The target is the auto-transporter adhesin head GIN domain-containing protein from Saprospira, possibly just one domain of it.

Target sequence: MKRIFYKLMIVFCLFASSALHAQASKIIHQSMTLDGAQTININVVGAKVEVKPSQGHRLMIETKIEIAVPSPRLLDFIVNQGRYNLVKEIDLATNELTVSSKKTNNVLMVKGKECMETLSYIFYVPEAVKFANNSTIQDLSTE

Starting minibinder sequence: GYVGLEVEDGDVFIALSDEDGNLNNVIAAKSYDEARRELQKLLEDEEFRDAAKEALERLAEIEAQ

Backbone model:
Amino acid sequence: MKRIFYKLMIVFCLFASSALHAQASKIIHQSMTLDGAQTININVVGAKVEVKPSQGHRLMIETKIEIAVPSPRLLDFIVNQGRYNLVKEIDLATNELTVSSKKTNNVLMVKGKECMETLSYIFYVPEAVKFANNSTIQDLSTE
Amino acid sequence: GYVGLEVEDGDVFIALSDEDGNLNNVIAAKSYDEARRELQKLLEDEEFRDAAKEALERLAEIEAQ
């Protein structure tokens, strides 16, 4: 008697666990020229942002996207439509480069249902570039 | 607005973007018939009417291959 209920409970828990892991994720990469900029302003919305130094001459961006739909093909399609692409603008008078997300407050709808998105960015910034001048420079010598 | 199409392994993905190019809605259809019906609904929406007409023509071209 108890062994049958135990087996049924295990099967039920496995199905419930599948619902909790029903996601798709993708990592995409962008690179941008700095166009002579010496200062960068990062203006992205609703995402985790990490900045790391790099030895290169280009701004390199790693973006991790997770969506609450278990379809890698759907996520690839959404990525290919440019939803997560960043855009750049440069002010030649101040030599400031601004990197912005196109997405602001719009919610992604999938089959008429709200689809939760989780975004995180890692910006690999050449060491010669500084953040915007109105910011206090933090001491980066400590971890 | 704009309508994007992609066909993969019999699935049809439809992307609806606003005038600024921001993707707001995605429809995943399991067949060409389902995709056609979804696009036909968009003909009644002034924002997407012209884009839906173009998408229906493209879907028919892909299906005929």
């Amino acid at each position: 008697m108890k062994r049958i209920f135990y087996k049924l409970m295990i099967v039920f828990c496995l199905f419930a666990s599948s619902a909790l892991h029903a996601q798709a994720s993708k990592i995409i990469h962008q690179s941008m020229t700095l166009d002579g900029a010496q200062t960068i302003n990062i203006n992205v919305v609703g995402a985790k942002v990490e900045v790391k130094p790099s030895q290169g001459h280009r701004l390199m961006i790693e973006t991790k996207i997770e969506i609450a739909v278990p379809s890698p093909r759907l996520l690839d399609f959404i990525v290919n439509q440019g939803r997560y692409n960043l855009v750049k603008e440069i002010d030649l008078a101040t030599n400031e480069l601004t990197v912005s997300s196109k997405k602001t407050n719009n919610v992604l709808m999938v089959k008429g249902k709200e689809c939760m998105e989780t975004l995180s960015y890692i910006f690999y910034v050449p060491e010669a570039v500084k953040f915007a001048n109105n910011s206090t420079i933090q001491d980066l010598s400590t971890e | 607005g704009y309508v994007g199409l992609e066909v993969e392994d019999g699935d049809v993905f439809i992307a609806l973007s606003d005038e600024d190019g921001n993707l707001n809605n995605v429809i995943a259809a399991k067949s060409y018939d389902e995709a056609r019906r979804e696009l036909q609904k968009l003909l009644e929406d002034e924002e997407f009417r012209d884009a839906a007409k173009e998408a229906l023509e493209r879907l028919a071209e892909i299906e005929a291959q």

Every structure here is computed, and every statement about binding is inferred from those structures rather than measured.

The first mutant is E6D, in the binder's first strand, where E6 rests against the target's F77. Predicted binding after E6D is about the same. D6 keeps that contact and adds a salt bridge to the target's R73, with no evident benefit. The parent sequence is unchanged.

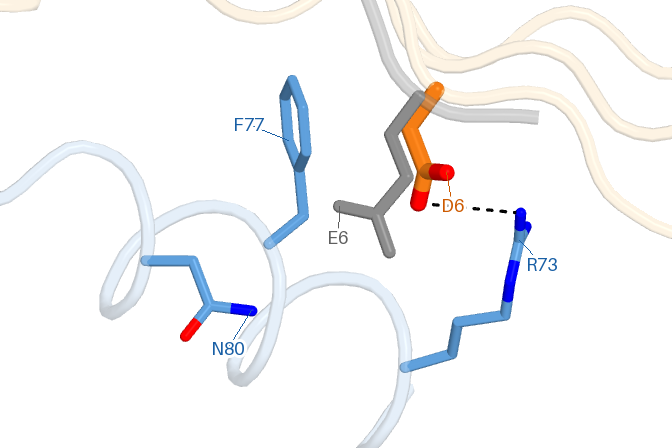
E6D beside R73, F77 and N80, with the old side chain gray, the new one orange and target residues blue. In every panel, a dashed line is a polar contact in that particular model; the description keeps to bonds found in a majority of the models.

D20N removes a charge from a binder loop residue that has no steady contact with the target. The mutant behaves in the model as roughly equivalent to the parent sequence and is not kept. N20 makes no steady contact either, which probably explains the indifference, although the binder's L23 loses its packing on the target's Q81.

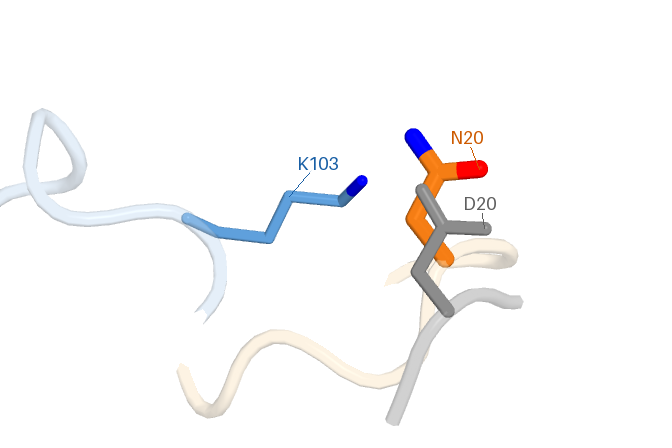
D20N with the target's K103.

A15L/L23A enlarges one side chain and trims another. A15, in the binder's second strand, packs against the target's F77 and Q81. L23, in a loop, packs against the target's I78, Q81 and R83, and makes backbone hydrogen bonds to R83 and N106. The bottom line is much poorer predicted binding, with no reliable docking. Crowding at 15, lost packing at 23, or both could be responsible.

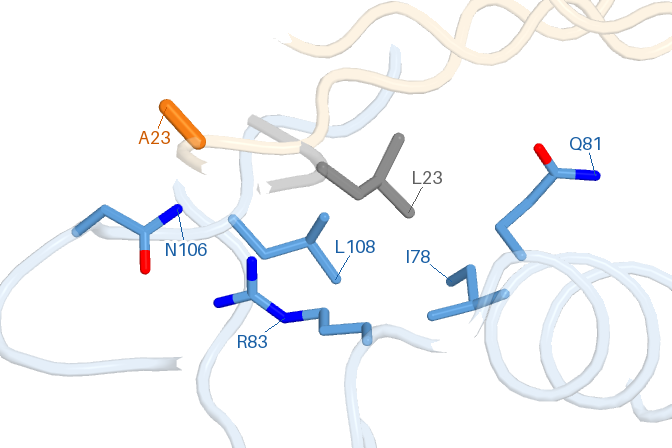
L23A, laid onto the earlier pose, with the target's I78, Q81, R83, N106 and L108.

E6Y/E8L exchanges two acids in the binder's first strand for larger or greasier side chains. E6 lies on the target's F77, while E8 packs against the target's R73 and forms a salt bridge with it. Compared with the parent sequence, the pair is predicted to reduce affinity sharply. The model cannot place this mutant with confidence. Losing negative charge beside R73 is a plausible cause, but the replacements are not tested separately.

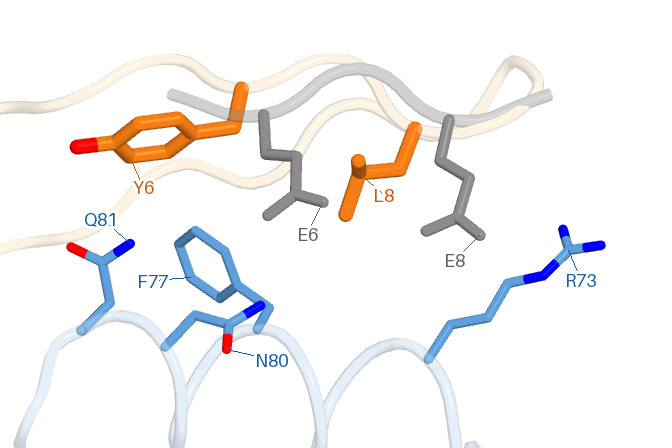
E6Y/E8L with the target's R73, F77, N80 and Q81.

D11L/F13Y alters the second strand, where the binder's D11 forms a salt bridge with the target's R73 and its F13 nestles against the target's R73, L74 and F77. With both included, the binder is expected to underperform the parent sequence. No dependable pose emerges. Leucine cannot pair with arginine, and tyrosine brings a hydroxyl to a largely nonpolar patch, so either may contribute.

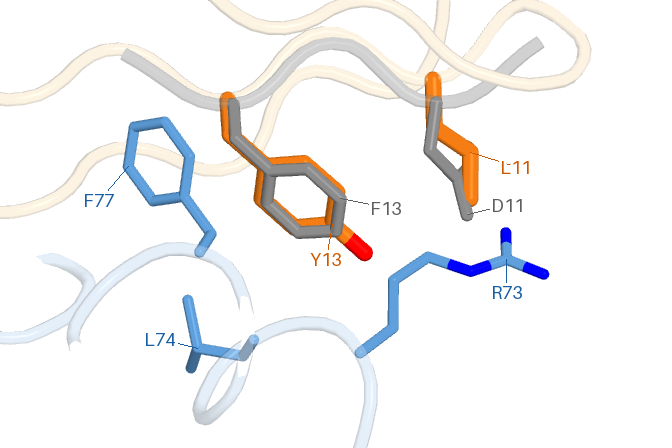
D11L/F13Y with the target's R73, L74 and F77.

A15N puts a polar amide in place of the binder's methyl group that meets the target's F77 and Q81. Where this replacement is made, predicted affinity falls steeply, and the binding mode becomes uncertain. Both mutants that enlarge position 15 fare badly, suggesting there is little room against the target's helix.

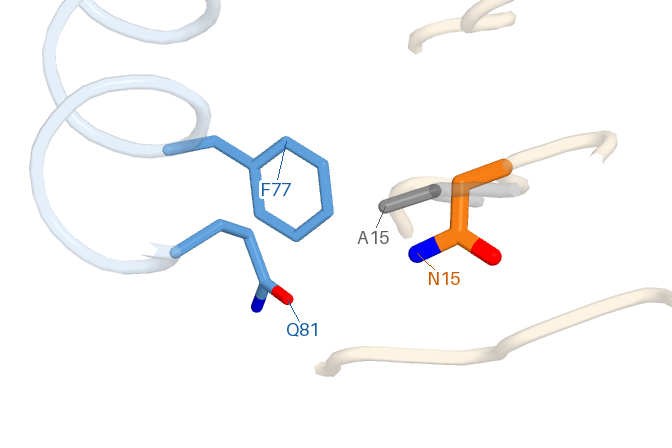
A15N with the target's F77 and Q81.

F13I replaces the binder's ring that lies against the target's R73, L74 and F77. Modelled binding after F13I is much weaker, and no convincing complex forms. Isoleucine is hydrophobic and suits a strand, but it probably lacks the reach and flat face needed to cover this patch.

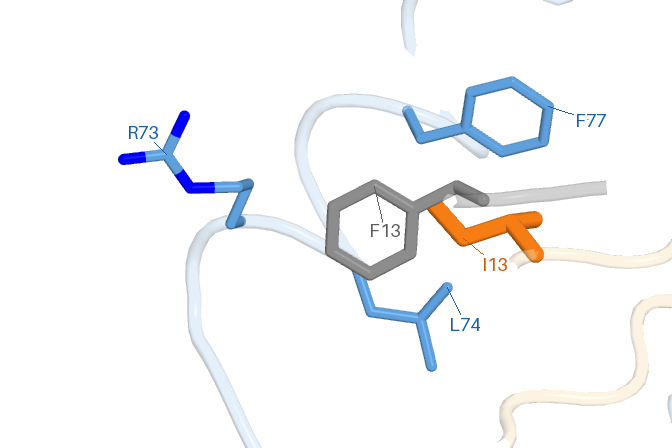
F13I with the target's R73, L74 and F77.

V26L lengthens a side chain in the binder's third strand. V26 packs against the target's L74, F77 and I78, while its backbone hydrogen-bonds to the backbone of the target's M109 and K111. The mutant behaves as a compromised binder in the prediction, without a trustworthy pose. Leucine may be too long for the space, and it favors strands less than valine does, which could unsettle the backbone pairing.

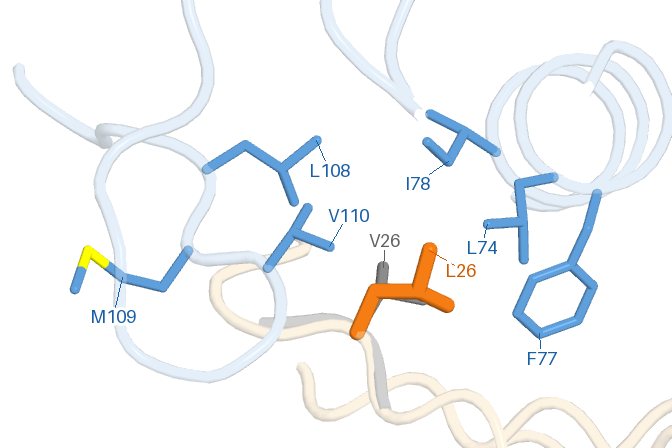
V26L with the target's L74, F77, I78 and L108 to V110.

F13V/N22D shrinks the binder's ring on the target's R73, L74 and F77, and adds a charge at loop residue N22, which only grazes the target's K102 and N106. The result is far poorer predicted binding and no settled placement. Given F13I, losing the ring is the likelier cause, though N22D is not tested alone.

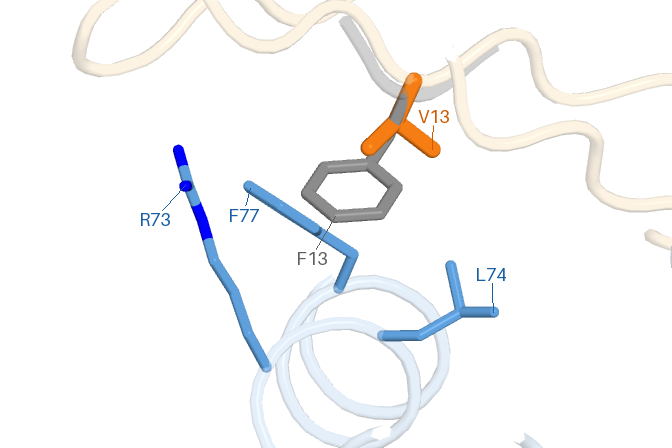
F13V with the target's R73, L74 and F77.

F13I/A28T combines the earlier replacement of the ring facing the target's R73, L74 and F77 with one in the third strand, where the binder's A28 just brushes the target's K111. The pair is predicted to reduce affinity relative to the parent sequence. The drop is smaller than for F13I alone, but neither mutant docks reliably, so this is thin evidence that threonine helps.

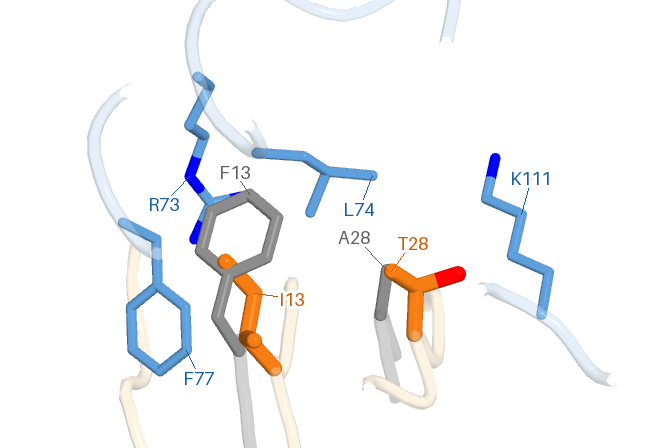
F13I/A28T with the target's R73, L74, F77 and K111.

N24H/N25Y places two rings in the binder's third strand. N24 hydrogen-bonds to the target's N106 and pairs backbone to backbone with the target's M109, on which N25 packs. With these replacements, the binder is expected to outbind the parent sequence by a wide margin, and it becomes the new parent sequence.

H24 keeps the backbone pairing, packs on the target's N106 and hydrogen-bonds to the backbone of V107. Y25 covers the target's M109 and G112 and hydrogen-bonds to the G112 backbone. Elsewhere, the binder's A28 gains packing on the target's L74, and its E34 gains a salt bridge to the target's K111. The rings probably grip more of this loop than the asparagines can, though the gain cannot be assigned to either alone.

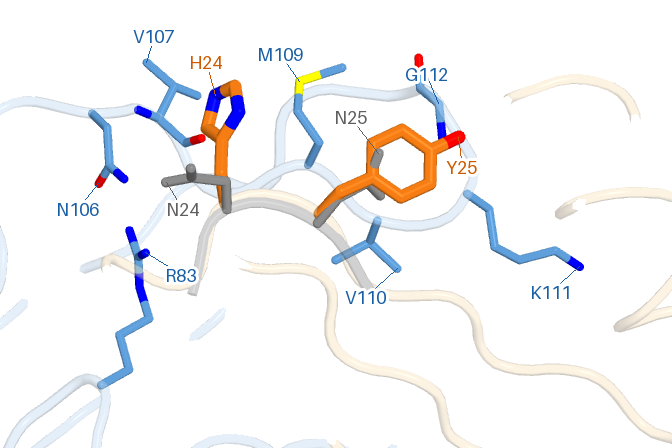
N24H/N25Y with the target's N106, V107, M109, K111 and G112.

I14F/Y25W enlarges the binder's I14, a second-strand residue in only glancing contact with the target's F77, and Y25, which packs on the target's M109 and G112 and bonds to the G112 backbone. Here computed affinity drops heavily, and the pose is no longer reliable. Tryptophan lacks tyrosine's hydroxyl, while phenylalanine at 14 might disturb the binder's own packing. The two effects cannot be separated.

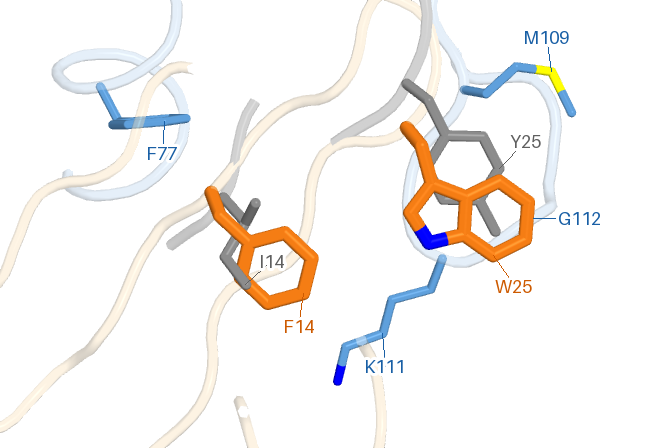
I14F/Y25W with the target's F77, M109, K111 and G112.

L23Y changes the binder's loop leucine, which now packs on the target's Q81 and R83 and makes backbone hydrogen bonds to R83 and N106. Predicted binding after L23Y is much weaker. Y23 loses all of these contacts and lies on the target's V107 instead. The binder's H24 shifts its packing from the target's N106 to R83, and its A28 leaves the target's L74. The ring seems too bulky for the site, forcing the binder to shift.

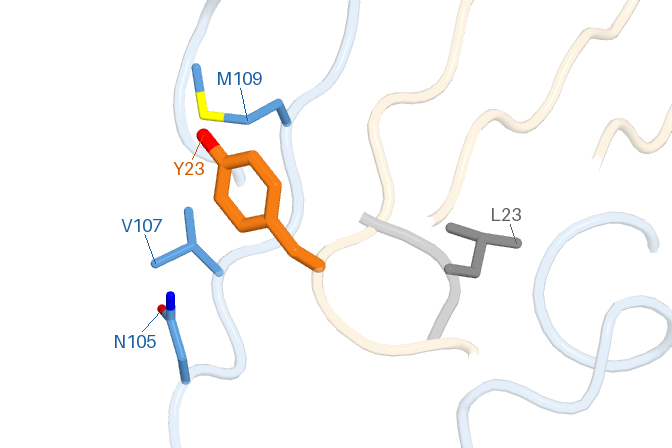
L23Y with the target's N105, V107 and M109, the old binder laid onto the new pose.

L23I changes the branching of that same leucine against the target's Q81 and R83, without changing its size. The mutant behaves as an improved binder in the model and becomes the parent sequence. I23 retains the packing and the backbone bonds to the target's R83 and N106, and the binder's D18 gains a hydrogen bond to N106. Branching closer to the backbone may steady the loop.

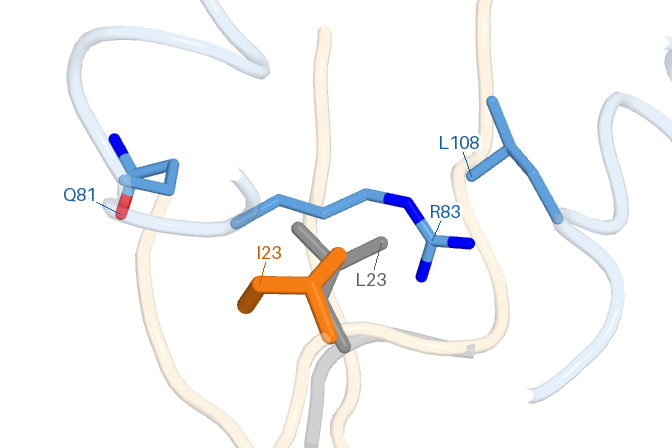
L23I with the target's Q81, R83 and L108.

E6D/Y25E shortens the binder's acid on the target's F77 and puts another acid in place of the tyrosine over the target's M109 and G112. The bottom line is much poorer computed binding. D6 still touches F77, and E25 still packs on M109 and bonds to the G112 backbone, but no longer packs on G112. The binder's V26 gains the target's L74 as A28 loses it, and its D18 and H24 lose their bonds to the target's N106 and V107. Since E6D was neutral earlier, suspicion falls on Y25E.

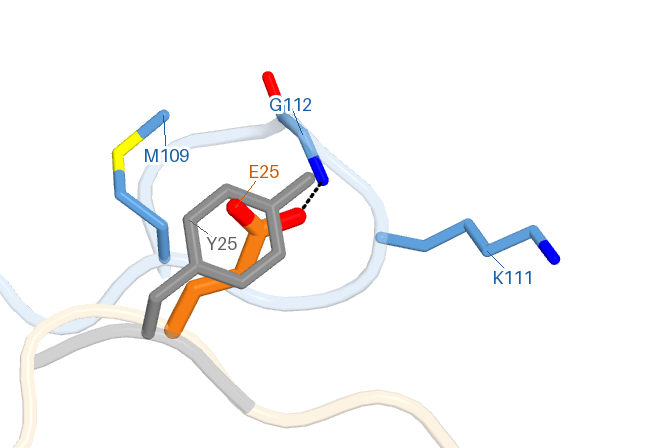
Y25E with the target's M109, K111 and G112.

F13L/Y25E removes two binder rings, one facing the target's R73, L74 and F77, the other its M109 and G112. Compared with the parent sequence, this is predicted to reduce affinity greatly. L13 reaches the same target residues as phenylalanine, but E25 keeps only M109. Among other shifts, a backbone bond to the target's R73 passes from the binder's E8 to D11, and its D18 and I23 lose a bond to the target's N106 and packing on R83, respectively. With Y25E present, the effect of F13L is unclear.

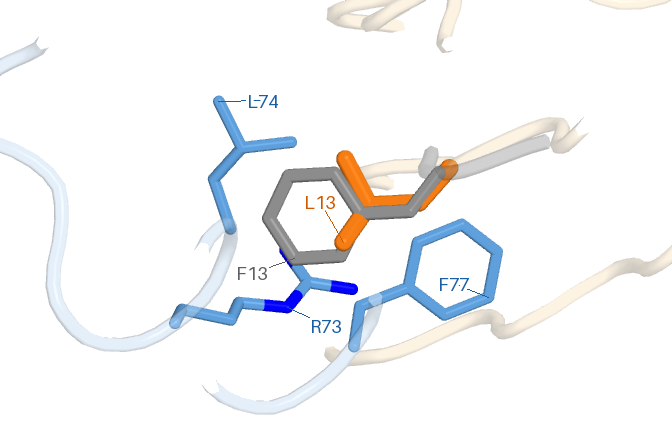
F13L with the target's R73, L74 and F77.

Y25E alone isolates the binder's tyrosine over the target's M109 and G112. As long as it is included, the binder is expected to fall far short of the parent sequence. E25 keeps the M109 contact and the G112 backbone bond but loses packing on G112. The binder's V26 gains the target's L74 and V110, while its D18, I23 and H24 lose a bond to N106, packing on R83 and a bond to V107, respectively. A hydrogen bond is apparently not enough here, and the broad ring may help seat the whole strand.

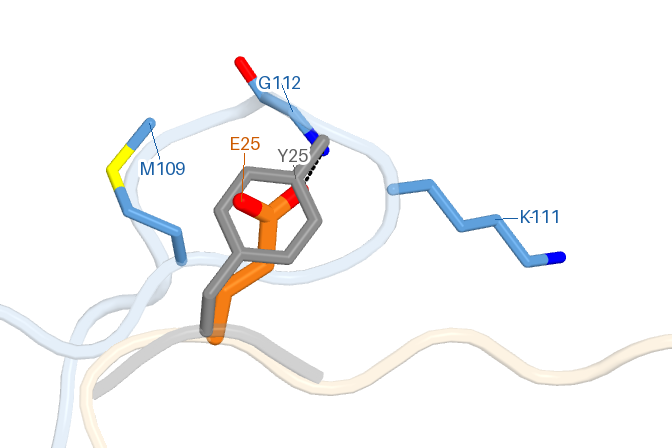
Y25E with the target's M109, K111 and G112.

E38F sits in the binder's first helix, where E38 packs against the target's K111. Where it is made, modelled affinity falls sharply. F38 still packs on K111, and the binder's A28 even gains a backbone bond to that lysine, so the contacts do not explain the loss. Removing a negative charge near the lysine is one possibility.

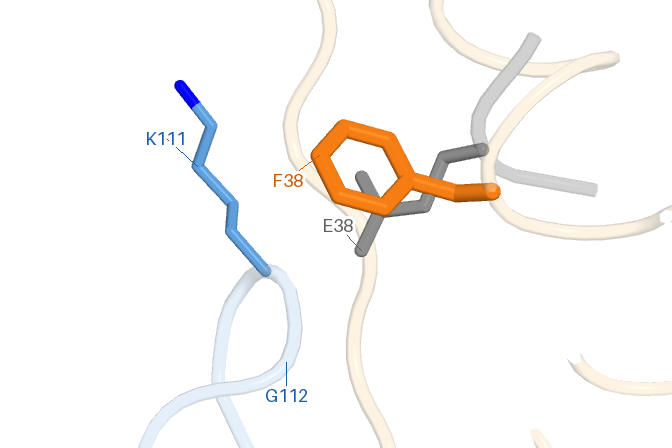
E38F with the target's K111 and G112.

E6D, now made alone in the current parent sequence, shortens the binder's acid resting on the target's F77. Predicted binding is essentially the same, and the replacement is not kept. D6 maintains the contact, so either acid seems to serve.

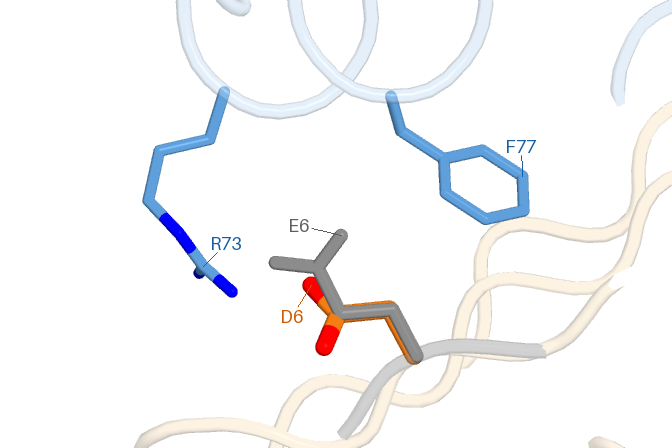
E6D with the target's R73 and F77.

The best design carries L23I/N24H/N25Y. It is predicted to bind far better than the starting design, with a confidently modelled interface.

Final sequence: GYVGLEVEDGDVFIALSDEDGNIHYVIAAKSYDEARRELQKLLEDEEFRDAAKEALERLAEIEAQ

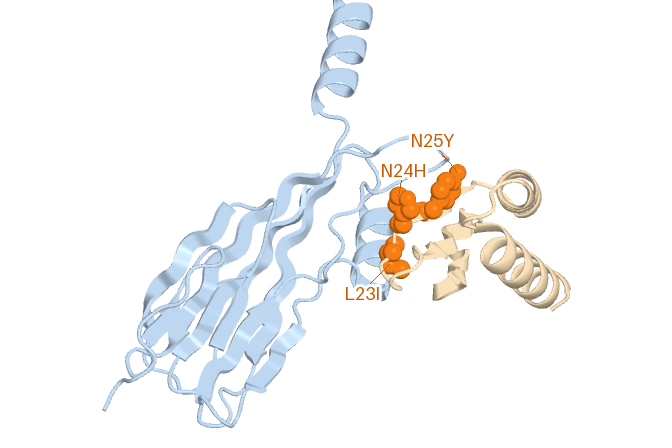
The final complex, with the target pale blue, the binder pale orange and side chains that differ from the start as orange spheres.

The predictions favor a binder that pairs a strand with the target's M109 to K111 stretch while covering the helix face around R73, L74, F77, I78 and Q81. Against the helix, they favor phenylalanine at binder position 13, a small alanine at 15 and a compact valine at 26. Along the target's loops, they favor isoleucine at 23 against Q81 and R83, followed by histidine and tyrosine at 24 and 25 spanning N106 to G112. The best design also has acids at 8 and 11 near the target's R73, and at 34 and 38 near its K111, although only 38 is tested alone. Position 6 accepts either acid, and 20 tolerates asparagine.

The changes to avoid, according to the models, are isoleucine or valine at 13, extra bulk at 15 or 26, tyrosine at 23, glutamate at 25, and hydrophobic replacements for the acids facing the target's R73 and K111.